# A helical minibinder against a 2Fe-2S ferredoxin-type protein

The binder covers a mixed surface on a 2Fe-2S ferredoxin-type domain-containing protein from Pseudomonadota. One part is a helical stretch in which glutamates flank methionine and leucine side chains. The other is a cysteine-rich loop with a methionine of its own.

Target sequence: MPQICFRQKDGSRQTVEAKTGQTLMQEALHHGIVGIIGECGGSCMCATCHIYLEDPERFGLGSISEMEETMLELEGEDVTPDSRLACQIEITPELEGLTVTVADPTQDT

Starting binder sequence: GPEYDLSLRLRKAVFREMKRFMLENPGFERGMSDEFMTERVYNLIKRLQGEERVSEKKMRMSARRLGRLIAETFRRYVAVVKANQ

A model of the two together, with the target as the first chain:
Amino acid sequence: MPQICFRQKDGSRQTVEAKTGQTLMQEALHHGIVGIIGECGGSCMCATCHIYLEDPERFGLGSISEMEETMLELEGEDVTPDSRLACQIEITPELEGLTVTVADPTQDT
Amino acid sequence: GPEYDLSLRLRKAVFREMKRFMLENPGFERGMSDEFMTERVYNLIKRLQGEERVSEKKMRMSARRLGRLIAETFRRYVAVVKANQ
């Protein structure tokens, strides 16, 4: 089970043991990662699972699909070349040590 | 893609209207044929294009492709909602 680090924009971190074969969003929800909502349940109809990949070339992550790219354009905020929807990333052993930053602003008061 | 490359403004407006309609009309997914979705998106492009004068060819091609993407997304959404009930 690869270890994956979820980083918040304020620099706080949570490292989880992620189950191979699940999506990154499913594991984030299972571990209670703040700021990943998955309102559409992984249907790619929203951008509430938006994250930024840290060092994506190291992890060999594949190209983004037209559906994911379109949804990021239509619903995402502050989209960059490192933006992904966590529901579209499958957990594999090659993701050991991956860090992602939660894109949705965490709730503040 | 290059064949349906509407402006971002227009694509957002069309998606927003389709999303609103489908969320406000439970059971809409039962009528989501490719032809129905293409016609509905086409009519939205015509209504919403404003000063962006989209050619008939681009409008038709964009409606077909965007309609398919929207329908697939909504079918997945409905499936998720039903699974959680």

The 85-residue binder meets this surface with helices 1 and 3. All structures and outcomes described here come from computational models, not from measurement. Each variant is compared with the parent sequence, meaning the best design up to that point, and every mutation is in the binder.

## The acidic rim

The first variant combines Y4T and R11K. Y4 lies in a loop with no steady target contact, while R11, on helix 1, forms a salt bridge with target E73. The double mutant is predicted to bind more avidly than the parent sequence, and both mutations are carried forward. K11 keeps the positive charge and the bridge, T4 also lacks a steady contact, and binder T73 now touches target C44. Neither mutation can be credited separately.

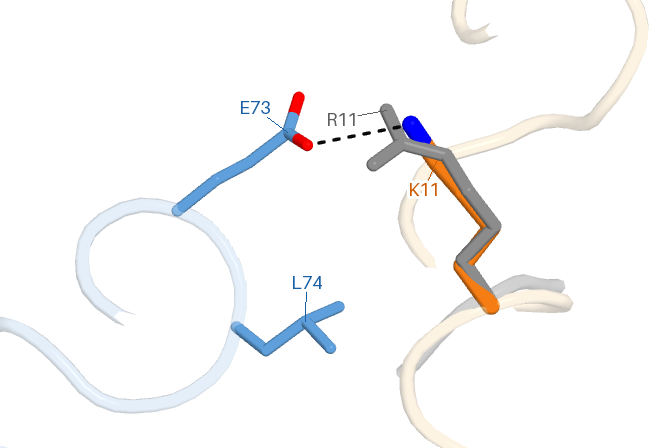
R11K beside target E73 and L74, with the old side chain in gray, the new one in orange and target residues in blue. Here and below, any dashes link polar atoms that lie close in one sampled model; the discussion ignores those that don't recur across predictions.

L8R and R65M replace a helix 1 leucine resting on target E73 and a helix 3 arginine paired with target E66. Together they produce far looser predicted binding. The variant cannot be placed reliably on the target, so its contacts are unknown, although losing the R65 charge pair is a plausible cost.

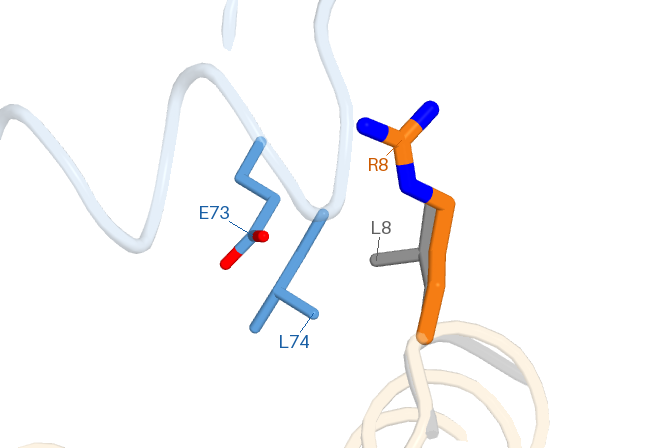
L8R near target E73 and L74, with the variant overlaid on the parent's pose.

L8P alters the same leucine, alongside R68E, which reverses the charge of another helix 3 partner of target E66. When the pair is modeled, the stability of the complex is essentially unaffected, and the parent sequence stays. Neither new residue makes steady contact. Binder K11 switches its bridge from target E73 to E66, and binder F15 leaves target E75 while gaining M67 and T70, a rearrangement that may offset the losses.

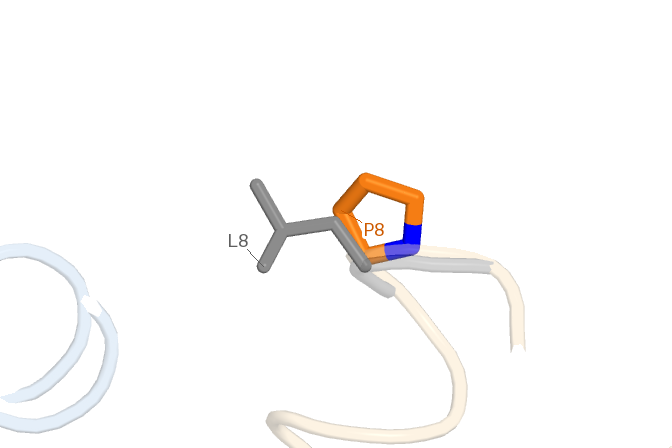
L8P, with the parent binder overlaid on the variant's pose.

## Helix 3 and the central methionines

T73F and V80S both fall on helix 3, where T73 lies against target C44, M45 and M67, and V80 against target G41. Under these mutations, predicted affinity moves downward. No dependable bound structure emerges. The phenyl ring may crowd its site, or serine may cover the glycine less well than valine.

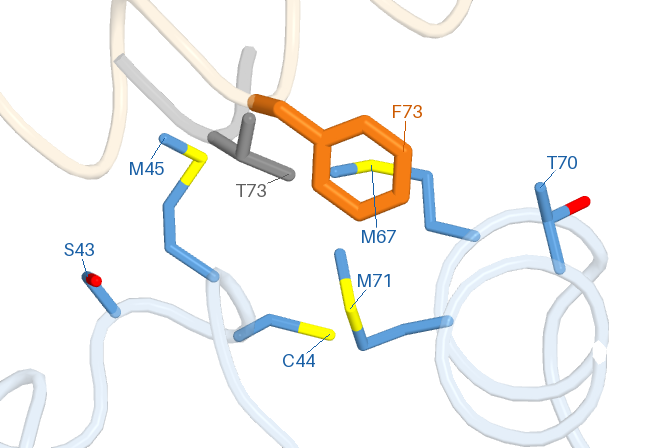
T73F among target S43, C44, M45, M67, T70 and M71.

R76S shortens a helix 3 arginine that lies along target S43 and M67 and hydrogen-bonds to Q88. If we introduce it, we see far looser computed binding. The new interface is uncertain, but serine is probably too short to supply either the packing or the hydrogen bond.

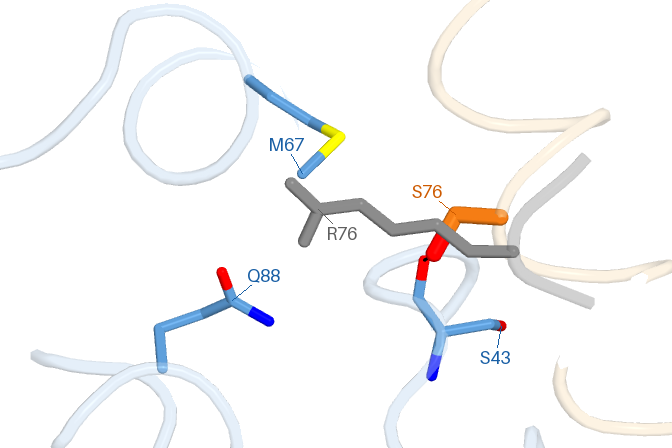
R76S beside target S43, M67 and Q88.

L69I changes a helix 3 leucine seated against target E66, M67 and T70. There is reason to expect that it makes binding much stronger, and it enters the parent sequence. I69 touches the same residues, so its partners do not explain the gain. Branching closer to the backbone may simply fit this patch more snugly.

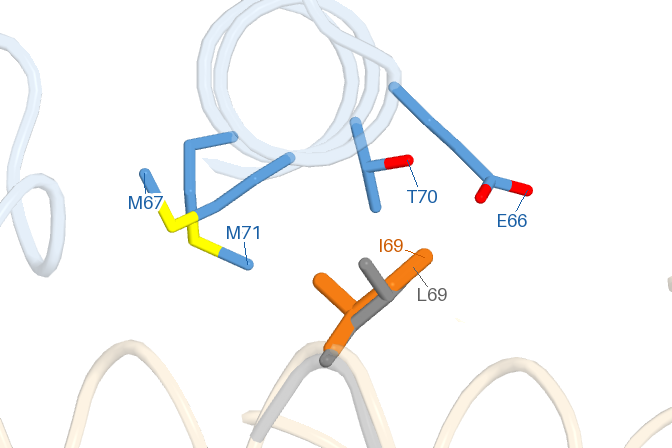
L69I against target E66, M67, T70 and M71.

The next variant pairs T73L with Y77V. In the parent, T73 touches target C44, M45, M67 and M71, and Y77, a turn further along, covers target C40 and M45. This mutant is expected to bind far less avidly. Its position on the target is unresolved. Valine may leave exposed the loop surface that the ring covered, though leucine at 73 could also contribute.

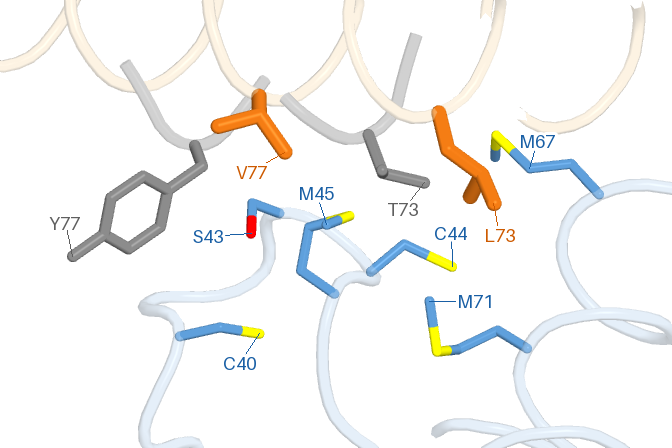
T73L and Y77V near target C40, S43, C44, M45, M67 and M71.

R76Y puts an aromatic ring in place of the arginine that spans target S43, M67 and Q88. Compared with the parent sequence, it produces looser predicted binding. Y76 nevertheless keeps these partners, including the hydrogen bond, and adds target C44. The cost may lie in the lost positive charge near an acidic surface, or on helix 1, where F15 loses contact with target E75 and K19 trades its E75 salt bridge for contacts with target M45.

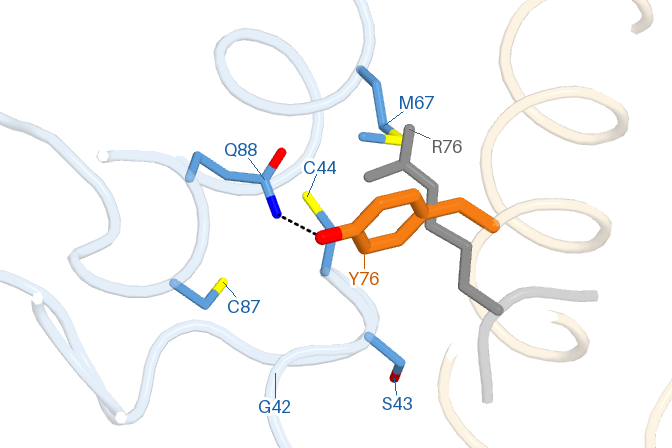
R76Y near target S43, C44, M67 and Q88.

Another variant combines R76Y with L66I, at a helix 3 leucine that only grazes target T70. When both are modeled, the complex is strongly destabilized. Y76 makes the same contacts as before, and helix 1 again loses its hold on target E75. In addition, I66 has no steady contact and binder R65 loses a hydrogen bond to target T70. Comparison with R76Y alone suggests that L66I adds a penalty in this background, perhaps by disturbing its neighbor R65.

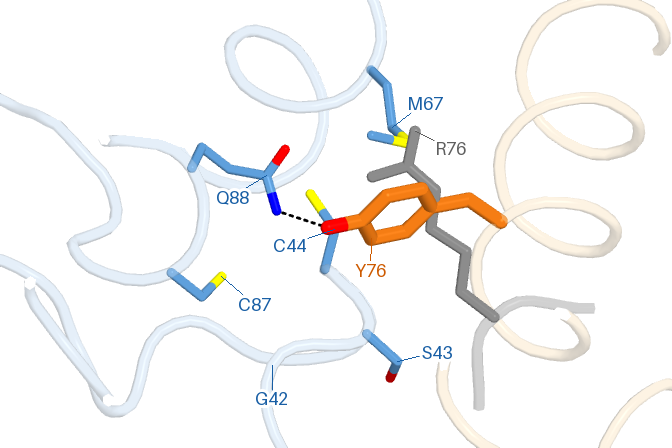
R76Y in the variant also carrying L66I, near target S43, C44, M67 and Q88.

## Both helices along the target's helical stretch

F15H replaces a helix 1 phenylalanine nestled against target M71, L74 and E75. Under this mutation, predicted affinity hardly moves, and the parent is retained. H15 keeps those contacts and adds a hydrogen bond to E75, which may compensate for its less hydrophobic ring.

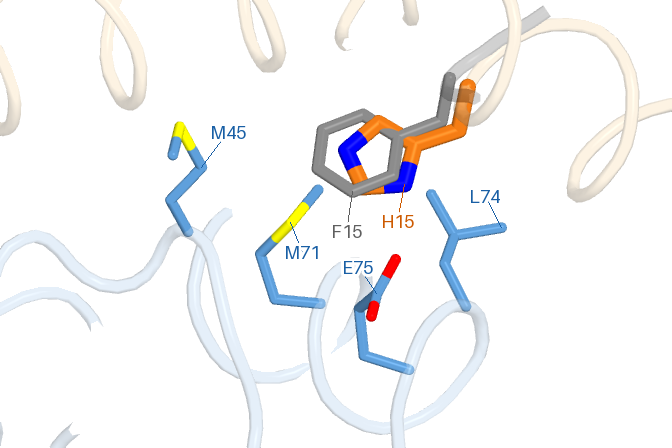
F15H beside target M45, M71, L74 and E75.

K11N and R65A remove a positive charge from each helix. K11 pairs with target E73, while R65 pairs with target E66 and hydrogen-bonds to T70. If we introduce both, we see much looser predicted binding. No trustworthy pose is available, but poorer charge complementarity with the glutamates is a likely cause.

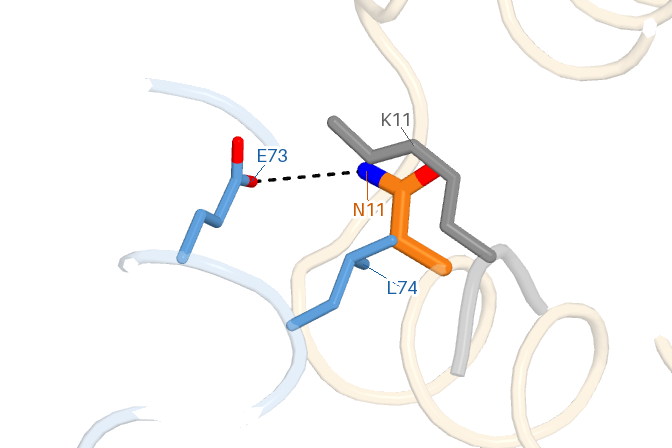
K11N near target E73 and L74.

F15H is next combined with I70Y. F15 sits on target M71, L74 and E75, whereas I70, on helix 3, makes no steady contact. There is reason to expect that the pair makes binding stronger, and both mutations are carried forward. H15 again hydrogen-bonds to target E75, and Y70 reaches target M71. Binder K19 gains packing against target E75 and binder L23 against target M45, while binder T73 keeps only its M45 contact. Because F15H alone is neutral, I70Y appears to supply the gain, at least alongside H15, plausibly because aromatic rings pack well against methionine.

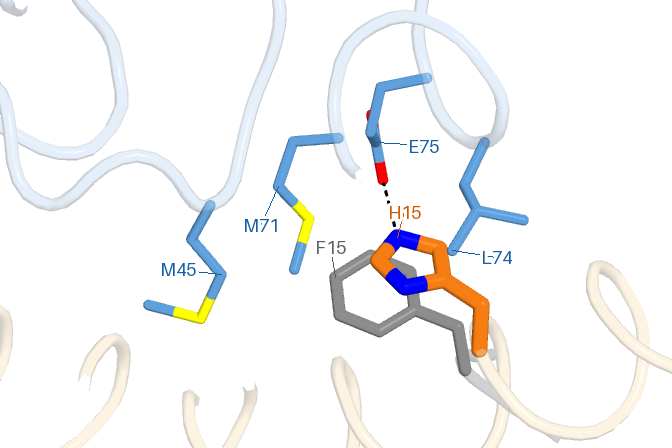
F15H in the variant also carrying I70Y, beside target M45, M71, L74 and E75.

## The periphery and the loop-facing surface

M32K places a charge at a binder loop position with no steady target contact. The mutant is expected to bind much as the parent sequence does, and it is not retained. K32 likewise finds no partner, which probably explains the indifference.

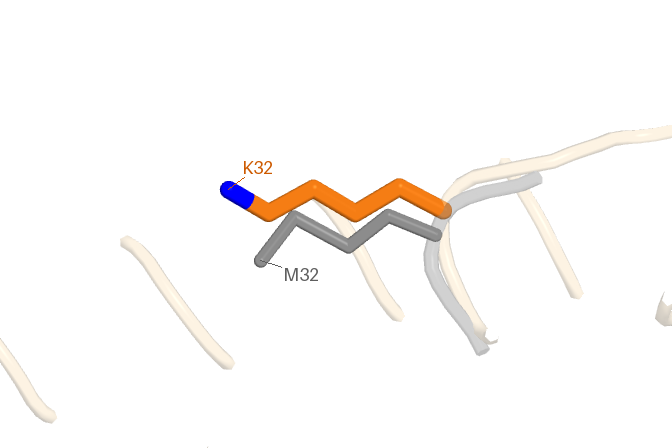
M32K in a loop of the binder.

K19R and R76V change the helix 1 lysine bridged to target E75 and the arginine contacting target S43, M67 and Q88. Together they produce far looser predicted binding. R19 keeps the bridge, adds another to target E39 and hydrogen-bonds to the backbone of target M45, but V76 touches only S43. Given the result for R76S, the shortened reach at 76 probably outweighs the new polar contacts.

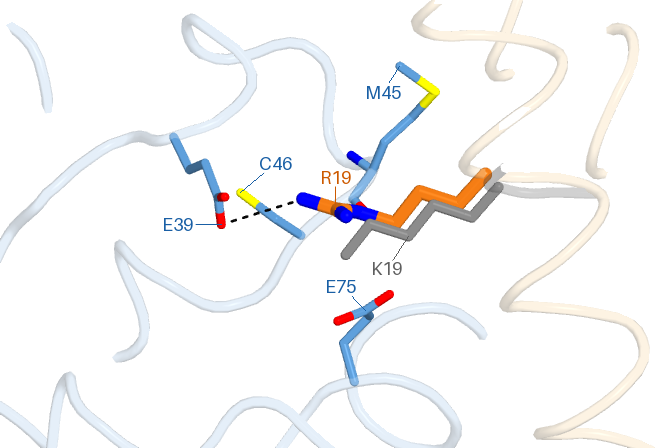
K19R among target E39, M45, C46 and E75.

R68K conserves the charge of a helix 3 residue bridged to target E66. When it is modeled, the complex is about as stable as before, and the parent stands. K68 makes no steady contact, which suggests, as does the R68E variant, that this bridge is dispensable.

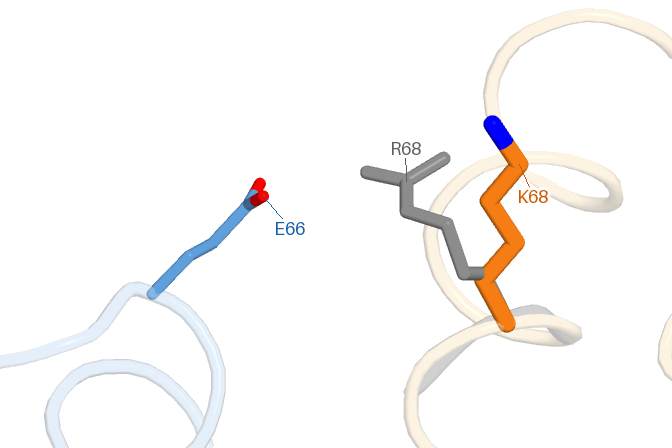
R68K near target E66.

K11L and T73I put hydrophobic side chains in place of the lysine paired with target E73 and the threonine touching target M45. Under these mutations, predicted affinity stays about level, and neither is kept. L11 only brushes target L74, while I73 contacts target M45, M67 and M71. Binder K12 and Y70 lose their contacts with target L74 and M71, respectively, so gains and losses may cancel.

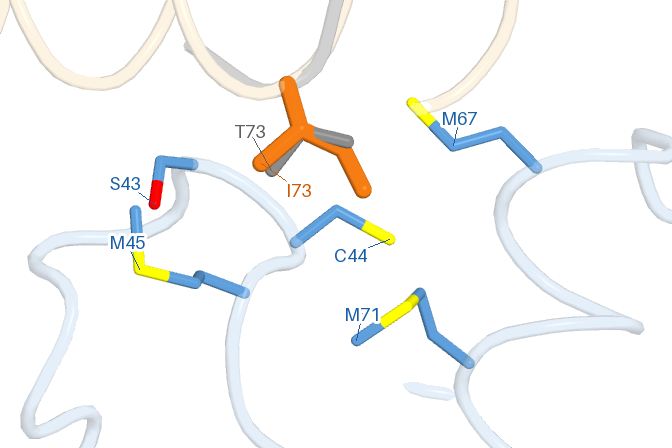
T73I among target S43, C44, M45, M67 and M71.

## The interface as a whole

The best design overall carries Y4T, R11K, F15H, L69I and I70Y. It is predicted to bind far better than the starting sequence, and its interface is modeled with confidence.

Final binder sequence: GPETDLSLRLKKAVHREMKRFMLENPGFERGMSDEFMTERVYNLIKRLQGEERVSEKKMRMSARRLGRIYAETFRRYVAVVKANQ

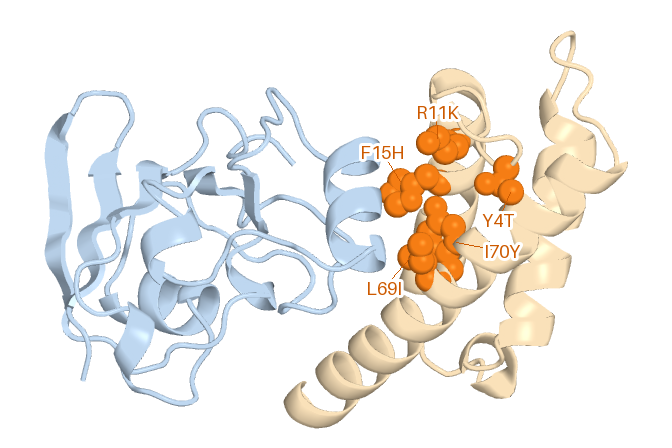
The final complex, with the target in pale blue, the binder in pale orange and side chains that differ from the start as orange spheres.

The predictions favor close packing by helix 3 over the target's methionines. The clearest preferences are isoleucine at binder position 69 and arginine at 76, whose long side chain both covers target M67 and reaches Q88. Tyrosine is favored at 70, against target M71, with histidine at 15, although histidine alone does no better than phenylalanine. Binder Y77 and V80 are worth preserving over the cysteine-rich loop, though the evidence comes only from paired mutations.

Around this center, the predictions favor positive charges facing the target's glutamates, particularly binder R65 opposite E66 and probably binder K19 opposite E75. The bridges from positions 11 and 68 appear more expendable. The changes to avoid are serine, valine or tyrosine at 76, uncharged replacements at 65, and L66I alongside R76Y. Phenylalanine and leucine at 73 also warrant caution, as both appear only in double mutants predicted to bind more weakly.